Design review of an antibody Fv against a molybdopterin converting factor subunit

The target was the small subunit of molybdopterin converting factor from Archaeoglobales, possibly a single domain of it. The site comprised its C-terminal tail and neighboring loops, strands and helices. Every structure and binding effect described here was computed, not measured.

Target sequence: MRCTLELFATLREKYRVKKLDVEFEGDLHDFFVSASRILGEEFLNDVYSNFEERIFRDDRLITVNGRNLKDIKGIPQLKDGDLIAVFPPVAGG

Starting Fv: VH: QVQLVQSGSEVKKPGASVKVSCKASGYTDTDTLISWVRQAPGQGLEWMGWIIPESGVTKYGNNLQGRVTVTTDTSTATAYMEVRSLTSDDTAVYYCARTPLESDDNDGLVWGQGTLVTVSS VL: DVVMTQSPLSLPVTLGQPASISCRSSQSVVSKYGSKVLNWFQQRPGQSPRRLIYKASNRASGVPDRFSGSGSGTTFTLKISRVEAEDVGIYYCMQYLSAPYTFGQGTKVEIK

This is the structural model for those sequences.
């Protein structure tokens, strides 16, 4: 399965990547693990607050096809060509 | 350097809709967050929502649920905010505000001049 | 919703004297990573709001040193060390930890 990772703002600068095609098998967790093999293990710290418990950070936006991960019940069902976006902490208004 | 110019004041009847524009002028070279905040006459500030223009991702306040739509046209560097089913309680100055997407390294928050929307019968 | 309560709502001050504004939240605005997710805004008469302080204690660019922010948990303070005539206006705290983002009622600072 192949999905696209999109990074925004300082994450683009940190990893020098705007978009990355990621081949993986499994769910969103496996997607991020596979992405980290390309970007480096530090990337998992930008996504997870607790990697072992598979708890995502809640101080930033993570989306699947534009939908906020917090609004998706259960484990998101991924399909070929899906877009997963990771943002840094968003500024308040 | 960056300035936000909003559309002019509007007078609307109850039940109508209003769409306010917010155009960025000057130099802009970073990912942005566009927020909308309103202020009823003599009252405090109320956050309405935000949009990330490049992704189209939005977030809205609860008390305007279902009546507010925020959009962008990135080719013209313009954000839009629409409020439907207006009542007199929607009379306010509507502000747009732009900041670079990430808050930690950036203090470049810029406000538009505000747009007065008056709802009266 | 997180309720933000400012005190006082009206603050007459003498030029050159200090001023202090308190903001209390109905629940913590400190993230589990330790970030204090609180803004302070100034709105001068007839103008759009301006951010003074972000993350409770960081001065925004171009904000004079006489402004400082402090606090943690549910209680936050904005201080003006020596009030100047240009500091007249309404000051708002705002939490941006959880949506809907919410403002305090405002504190009107005026010269007596």
């Amino acid at each position: 399965m192949r999905c696209t990772l999109e990074l925004f703002a300082t994450l683009r600068e940190k990893y020098r990547v705007k978009k990355l095609d990621v081949e993986f098998e499994g769910d969103l967790h496996d997607f991020f693990v596979s992405a980290s093999r390309i970007l480096g293990e530090e990337f998992l710290n930008d996504v997870y607050s607790n990697f072992e418990e598979r708890i995502f950070r809640d101080d930033r936006l993570i989306t699947v096809n534009g939908r906020n991960l917090k609004d998706i019940k259960g484990i998101p069902q991924l399909k070929d060509g899906d877009l997963i976006a990771v943002f840094p902490p968003v500024a308040g208004g | 350097q960056v300035q936000l110019v909003q559309s002019g004041s509007e007078v609307k009847k109850p039940g109508a809709s209003v769409k306010v524009s917010c155009k960025a002028s000057g130099y802009t070279d970073t990912d942005t967050l566009i927020s909308w905040v309103r202020q009823a006459p003599g009252q405090g500030l109320e956050w309405m929502g935000w949009i990330i223009p490049e992704s189209g991702v939005t977030k809205y306040g609860n008390n305007l649920q279902g009546r507010v739509t925020v959009t962008t046209d990135t080719s013209t560097a313009t954000a839009y905010m629409e409020v439907r089913s207006l009542t007199s309680d929607d009379t306010a100055v509507y502000y747009c505000a732009r900041t670079p997407l990430e808050s930690d390294d950036n203090d470049g928050l810029v406000w538009g001049q505000g747009t007065l929307v008056t709802v009266s019968s | 919703d997180v309720v933000m309560t400012q005190s006082p709502l009206s603050l007459p001050v003498t030029l050159g004297q200090p001023a202090s504004i308190s903001c209390r939240s109905s629940q913590s605005v400190v993230s589990k990573y330790g970030s204090k997710v609180l803004n302070w805004f100034q709105q001068r008469p007839g103008q759009s709001p301006r951010r003074l302080i972000y993350k409770a204690s960081n001065r925004a660019s171009g904000v004079p040193d006489r402004f400082s922010g402090s606090g943690s948990g549910t209680t936050f303070t904005l201080k003006i060390s020596r009030v100047e005539a240009e500091d007249v206006g309404i000051y708002y705290c705002m939490q941006y930890l959880s949506a809907p983002y919410t403002f305090g009622q405002g504190t009107k600072v005026e010269i007596k």

Numbering ran sequentially along each chain rather than by an antibody scheme. The starting Fv, which had no reliable modelled pose, was the first template, meaning the best design so far.

Heavy-chain E54K in CDR-H2 reduced predicted binding. Neither the template nor this charge-reversed variant docked convincingly, so contacts offered no explanation.

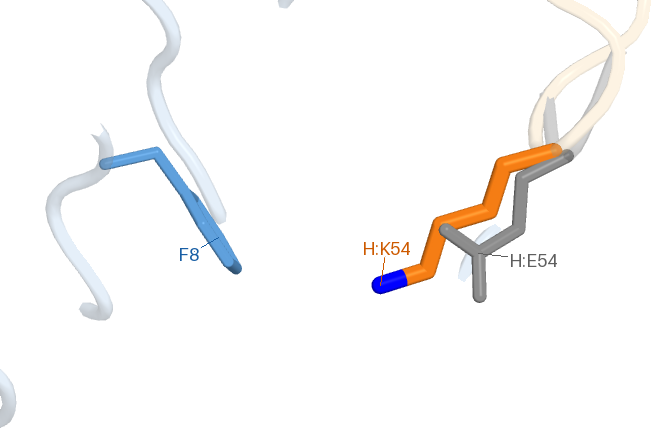
Heavy-chain E54K near target Phe8, with the old binder laid onto the new pose; in all close-ups the old side chain is gray, the new one orange and the target's residues blue. In every panel, a dashed line is a polar contact in that particular model; the text goes by what most predictions agree on, which may be fewer bonds.

Heavy-chain I52T + S55P, also in CDR-H2, was computed to be unfavorable. Proline restricts a loop and threonine offers less hydrophobic surface, but without a dependable pose the cause remained unknown.

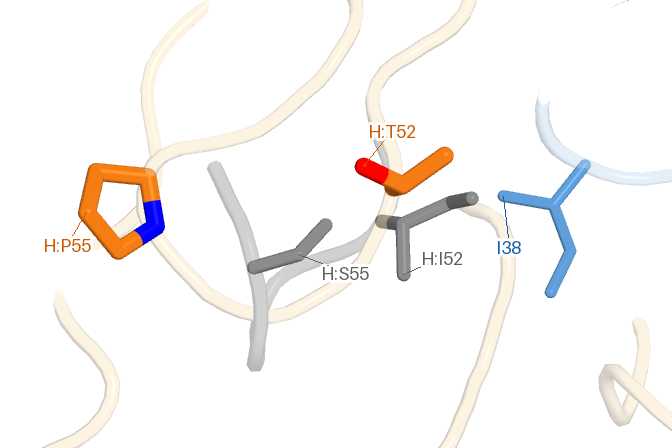
Heavy-chain I52T + S55P near target Ile38, with the old binder laid onto the new pose.

With light-chain V37F in CDR-L1, computed binding went up, and the variant became the template. The complex now had a credible pose, yet Phe37 made no consistent contact with the target. The ring may have helped indirectly by supporting its loop.

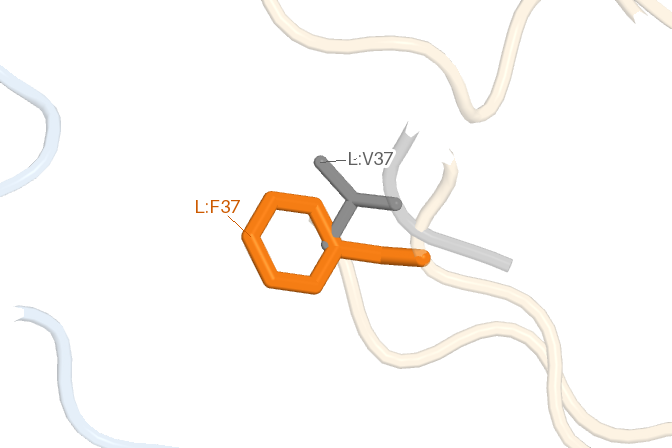
Light-chain V37F, with no target residue close enough to be drawn.

Light-chain Y33W in CDR-L1 left predicted binding essentially unchanged. Tyr33 had rested against target Asp59, and tryptophan reached Asp58 as well. Extra aromatic surface apparently gained little on this polar loop, and tyrosine stayed.

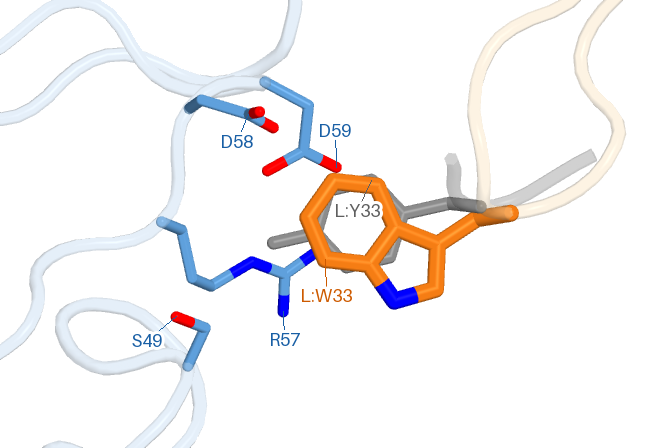
Light-chain Y33W beside target Ser49, Arg57, Asp58 and Asp59.

Heavy-chain D31F in CDR-H1 sent computed binding sharply down. Asp31 had formed a salt bridge with target Arg12, packed against Ala9 and hydrogen-bonded to its backbone. Phenylalanine can supply neither polar interaction, which may explain why the pose became unreliable.

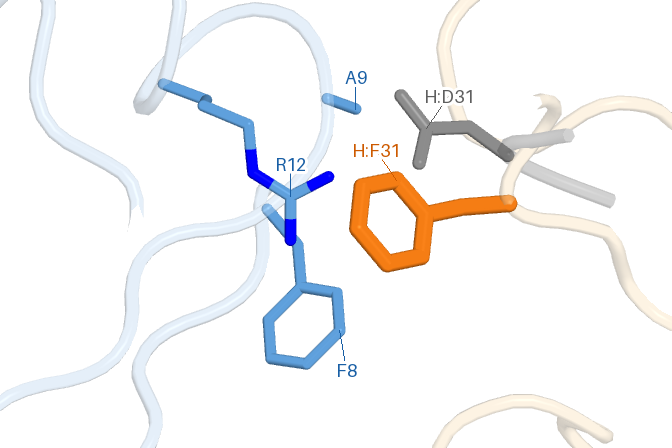
Heavy-chain D31F near target Phe8, Ala9 and Arg12, with the variant laid onto the earlier design's pose.

Predicted binding was also greatly reduced by heavy-chain L33F in CDR-H1. Leu33 had lain against Gly92 in the target's tail, and the variant had no trustworthy pose. A rigid ring probably crowded the tail.

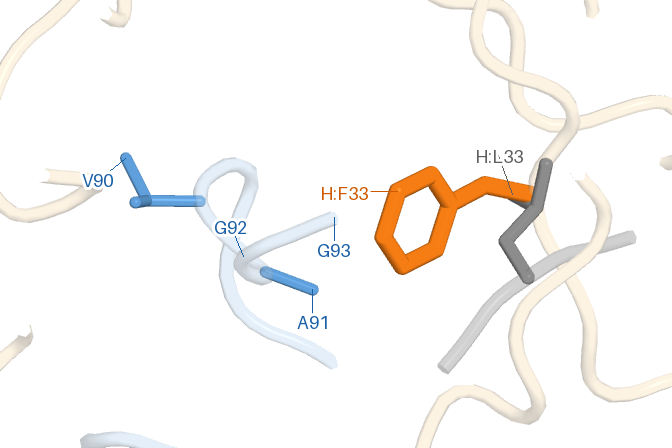
Heavy-chain L33F beside target Val90, Ala91, Gly92 and Gly93.

Heavy-chain L101I + E102D in CDR-H3 was computed to be strongly unfavorable. Leu101 had packed against target Val90 and shared a backbone hydrogen bond with Ala91. Glu102 had touched target Ala9, Thr10 and Pro88, hydrogen-bonding to Thr10 through both side chain and backbone. The variant no longer docked convincingly, and either the altered branching or the shorter acid could have been responsible.

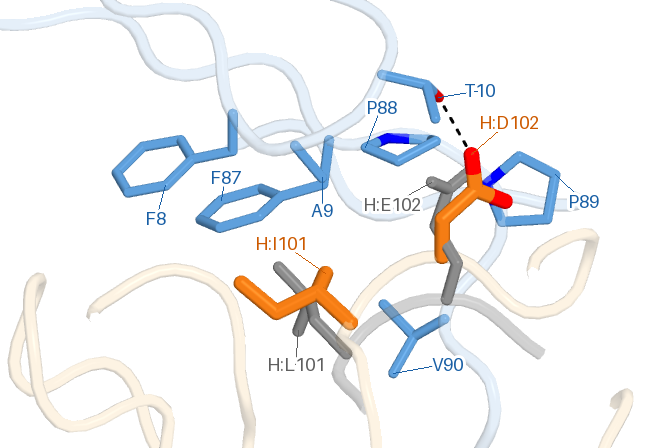
Heavy-chain L101I + E102D among target Ala9, Thr10, Phe87, Pro88 and Val90.

Heavy-chain S103I + light-chain Y33E improved predicted binding, and both mutations were kept. Ile103 in CDR-H3 retained serine's backbone hydrogen bond to target Pro89 and its contact with Ala91, while adding packing against Pro89. Glu33 hydrogen-bonded to target Ser49 and the backbone of Asp58 and Asp59, and also lay against Arg57. These bonds plausibly outweighed its proximity to the like-charged Asp59 and the loss of a salt bridge from light-chain Lys32 to target Asp58, though neither mutation was tested alone.

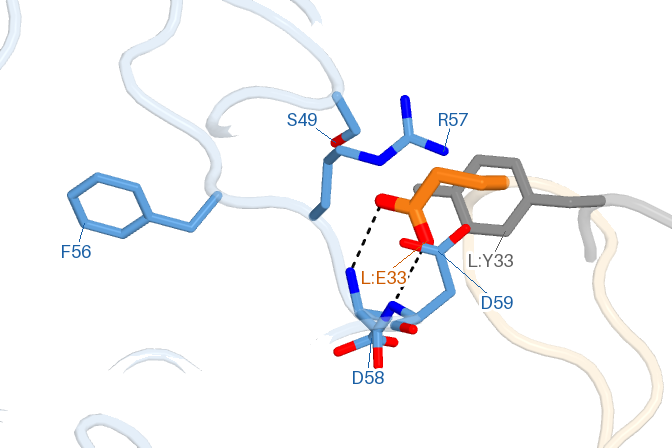
Light-chain Y33E beside target Ser49, Phe56, Arg57, Asp58 and Asp59.

Heavy-chain I103E made no appreciable difference to computed binding and was not adopted. Glutamate preserved the backbone bond to target Pro89 and the packing against Pro89 and Ala91. The position seemed to depend more on its main chain than on hydrophobicity.

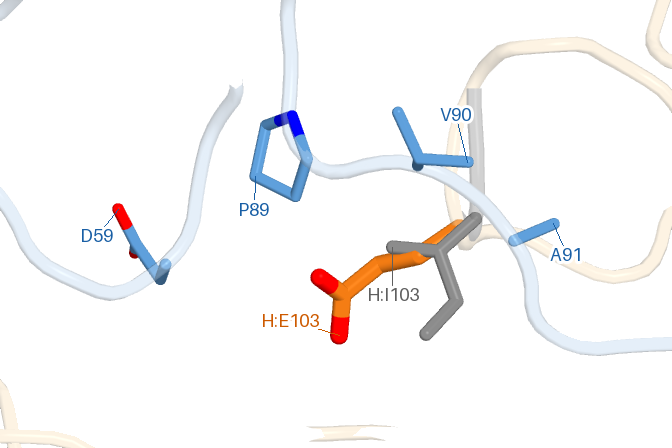
Heavy-chain I103E near target Asp59, Pro89, Val90 and Ala91.

Computed binding went up with heavy-chain L101F, which entered the template. Phenylalanine kept leucine's contacts with target Phe87 and Val90 and the backbone bond to Ala91, and extended to Ala9 and Pro88. It probably covered this hydrophobic patch more fully.

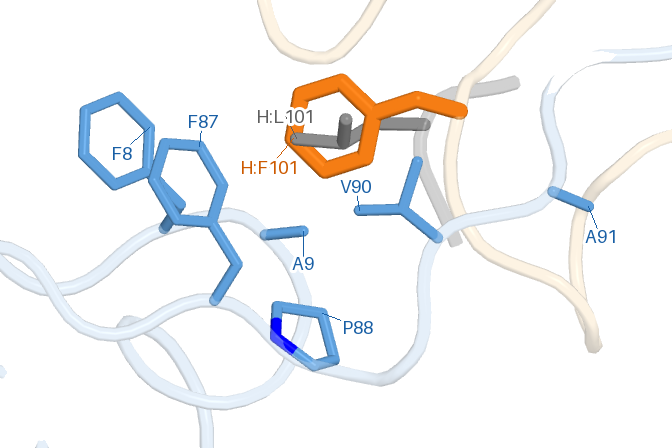
Heavy-chain L101F among target Ala9, Phe87, Pro88, Val90 and Ala91.

Heavy-chain E54L + I103M reduced predicted binding. Glu54 had packed against target Phe8 and formed a salt bridge with Arg12, whereas leucine only grazed them. Met103 lay against target Thr10, having lost the contacts with Pro89 and Ala91, including the backbone bond. Either loss could have accounted for the decline.

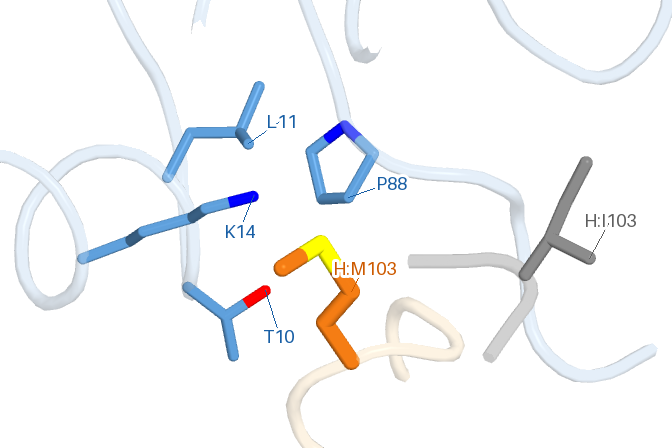
Heavy-chain I103M near target Thr10, Leu11, Lys14 and Pro88, with the old binder laid onto the new pose.

Heavy-chain D31Y + light-chain N39G + Y101G was computed to be highly unfavorable. Asp31 had paired with target Arg12, Asn39 in CDR-L1 had hydrogen-bonded to the Gly93 backbone, and Tyr101 in CDR-L3 had packed against Gly92. No reliable pose remained. The result echoed D31F, but removing side chains around the tail may have mattered as much.

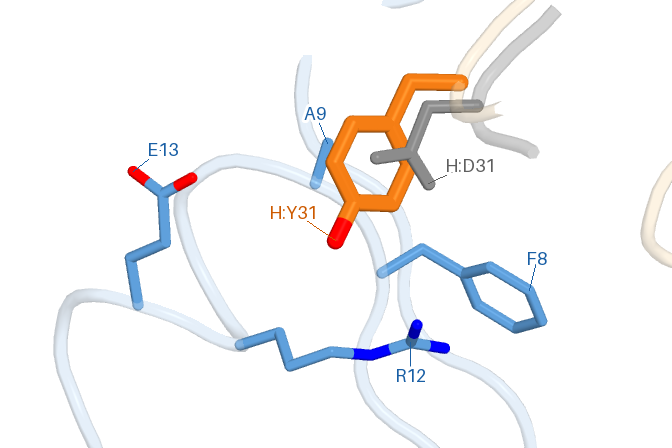
Heavy-chain D31Y near target Phe8, Ala9, Arg12 and Glu13.

Heavy-chain F101L + I103E + light-chain S35R greatly improved predicted binding and became the template. Leu101 gave up the contacts with target Ala9 and Pro88, while Glu103 kept the backbone bond to Pro89. In CDR-L1, Ser35 had made no lasting contact, but arginine reached target Asp59 and Pro89. This design differed from the earlier I103E variant only by S35R, which pointed to the arginine as the source of the gain. Its length and positive charge likely suited the acidic loop, although no salt bridge was modelled.

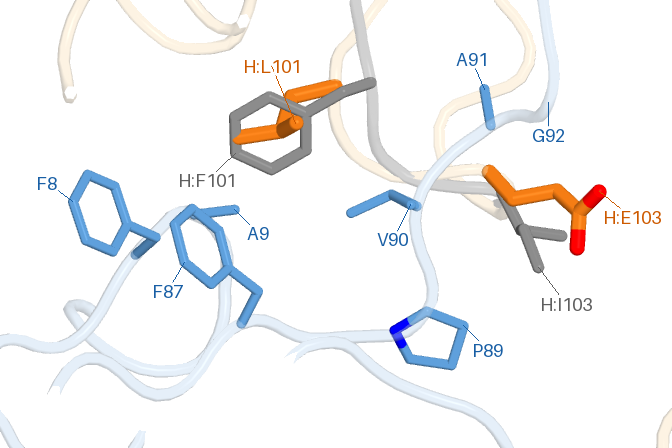
Heavy-chain F101L + I103E beside target Phe87, Pro89, Val90 and Ala91.

With heavy-chain E54D + P100V + light-chain N39Y, computed binding fell steeply. Asp54 maintained the contact with target Phe8 and the salt bridge to Arg12. Val100 in CDR-H3 and Tyr39 lost their predecessors' faint contacts with target Ala91 and Gly92, respectively. The pose shifted, and heavy-chain Leu101 lost both its packing against target Phe87 and its backbone bond to Ala91. Disturbed seating of the tail was a plausible cause.

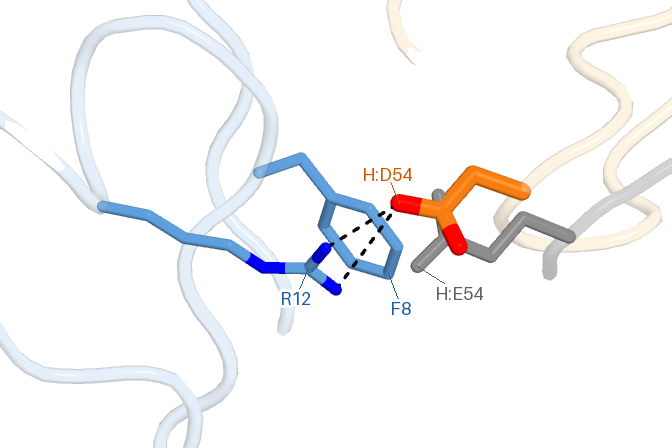
Heavy-chain E54D beside target Phe8 and Arg12.

Predicted binding was much reduced for heavy-chain S55R + light-chain E33G + Y96W. Ser55 had touched target Phe8, Tyr96 in CDR-L3 had touched Gly92, and Glu33 had hydrogen-bonded to Ser49 and the acidic loop. The pose became uncertain. Glycine could not replace those side-chain bonds, and the larger residues may have added crowding.

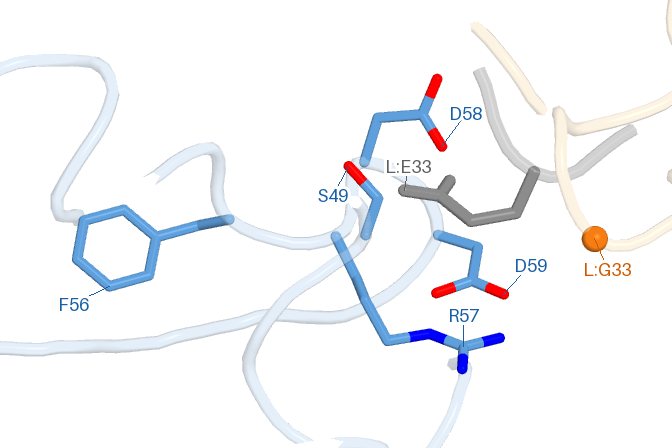
Light-chain E33G beside target Ser49, Arg57, Asp58 and Asp59.

Heavy-chain D105Y + L109K + light-chain A99D was computed to be favorable and was carried forward. In CDR-H3, Tyr105 packed against target Thr10, where aspartate had made no stable contact. Lys109 kept leucine's contact with target Gly93 and added a hydrogen bond to its backbone, a sensible role for an amine at the C-terminus. Position 99 in CDR-L3 stayed off the target. The individual contributions were not separated.

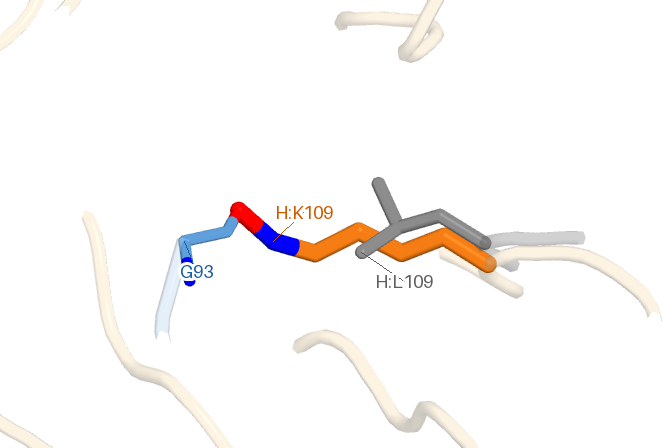
Heavy-chain L109K beside target Gly93.

Computed binding went down with heavy-chain E102D + light-chain E33Q. Asp102 still hydrogen-bonded to target Thr10 but no longer reached its backbone or Ala9. Gln33 touched target Ser49 and Arg57 but lost glutamate's hydrogen bonds. Relieving the charge conflict with Asp59 apparently did not offset the combined losses.

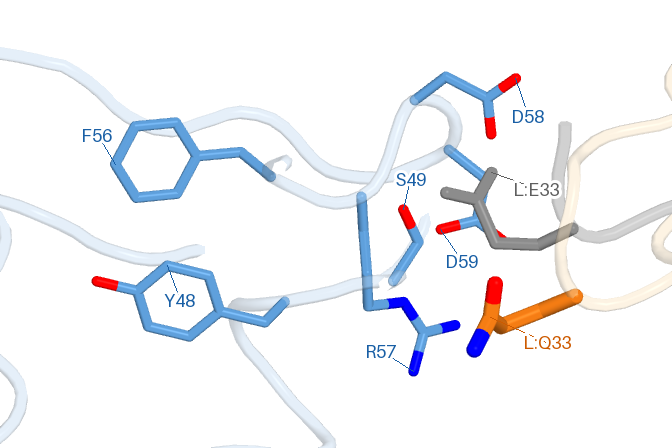
Light-chain E33Q beside target Ser49, Arg57, Asp58 and Asp59.

The best design overall carried heavy-chain S103E + D105Y + L109K and light-chain Y33E + S35R + V37F + A99D. Its predicted binding was far better than that of the start, and its interface was modelled with confidence.

Final Fv: VH: QVQLVQSGSEVKKPGASVKVSCKASGYTDTDTLISWVRQAPGQGLEWMGWIIPESGVTKYGNNLQGRVTVTTDTSTATAYMEVRSLTSDDTAVYYCARTPLEEDYNDGKVWGQGTLVTVSS VL: DVVMTQSPLSLPVTLGQPASISCRSSQSVVSKEGRKFLNWFQQRPGQSPRRLIYKASNRASGVPDRFSGSGSGTTFTLKISRVEAEDVGIYYCMQYLSDPYTFGQGTKVEIK

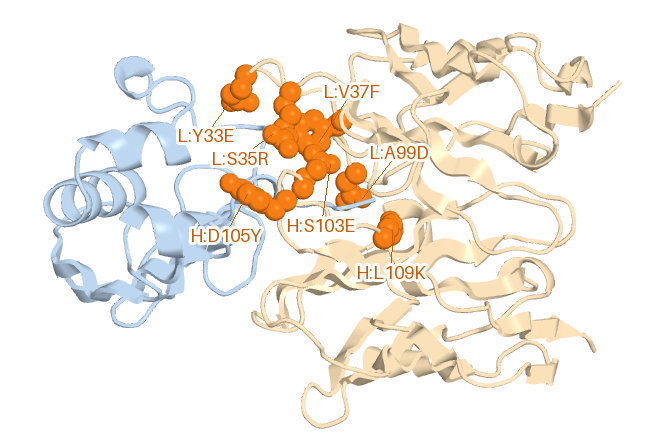
The final complex, with the target pale blue, the binder pale orange and side chains differing from the start shown as orange spheres.

Overall, the predictions favored a binder that held the target's tail by its backbone and gripped the surfaces on either side. Heavy-chain positions 101 and 103 supplied backbone bonds to target Ala91 and Pro89. Position 101 suited leucine or phenylalanine against Phe87 and Val90, while 103 accepted isoleucine or glutamate. Heavy-chain Lys109 met the terminal Gly93 in the best design.

On one side, the predictions favored heavy-chain glutamates at 54, for target Arg12, and at 102, for Thr10, with Tyr105 alongside. On the other, they favored light-chain Arg35 against target Asp59 and Pro89, Glu33 for the backbone of the acidic loop, and Phe37 nearby. They disfavored aromatics at heavy-chain 31 and 33, although Asp31 was not among the final contacts. Combinations that shortened heavy-chain Glu102, replaced light-chain Glu33 or altered light-chain Asn39 beside the tail also reduced predicted binding.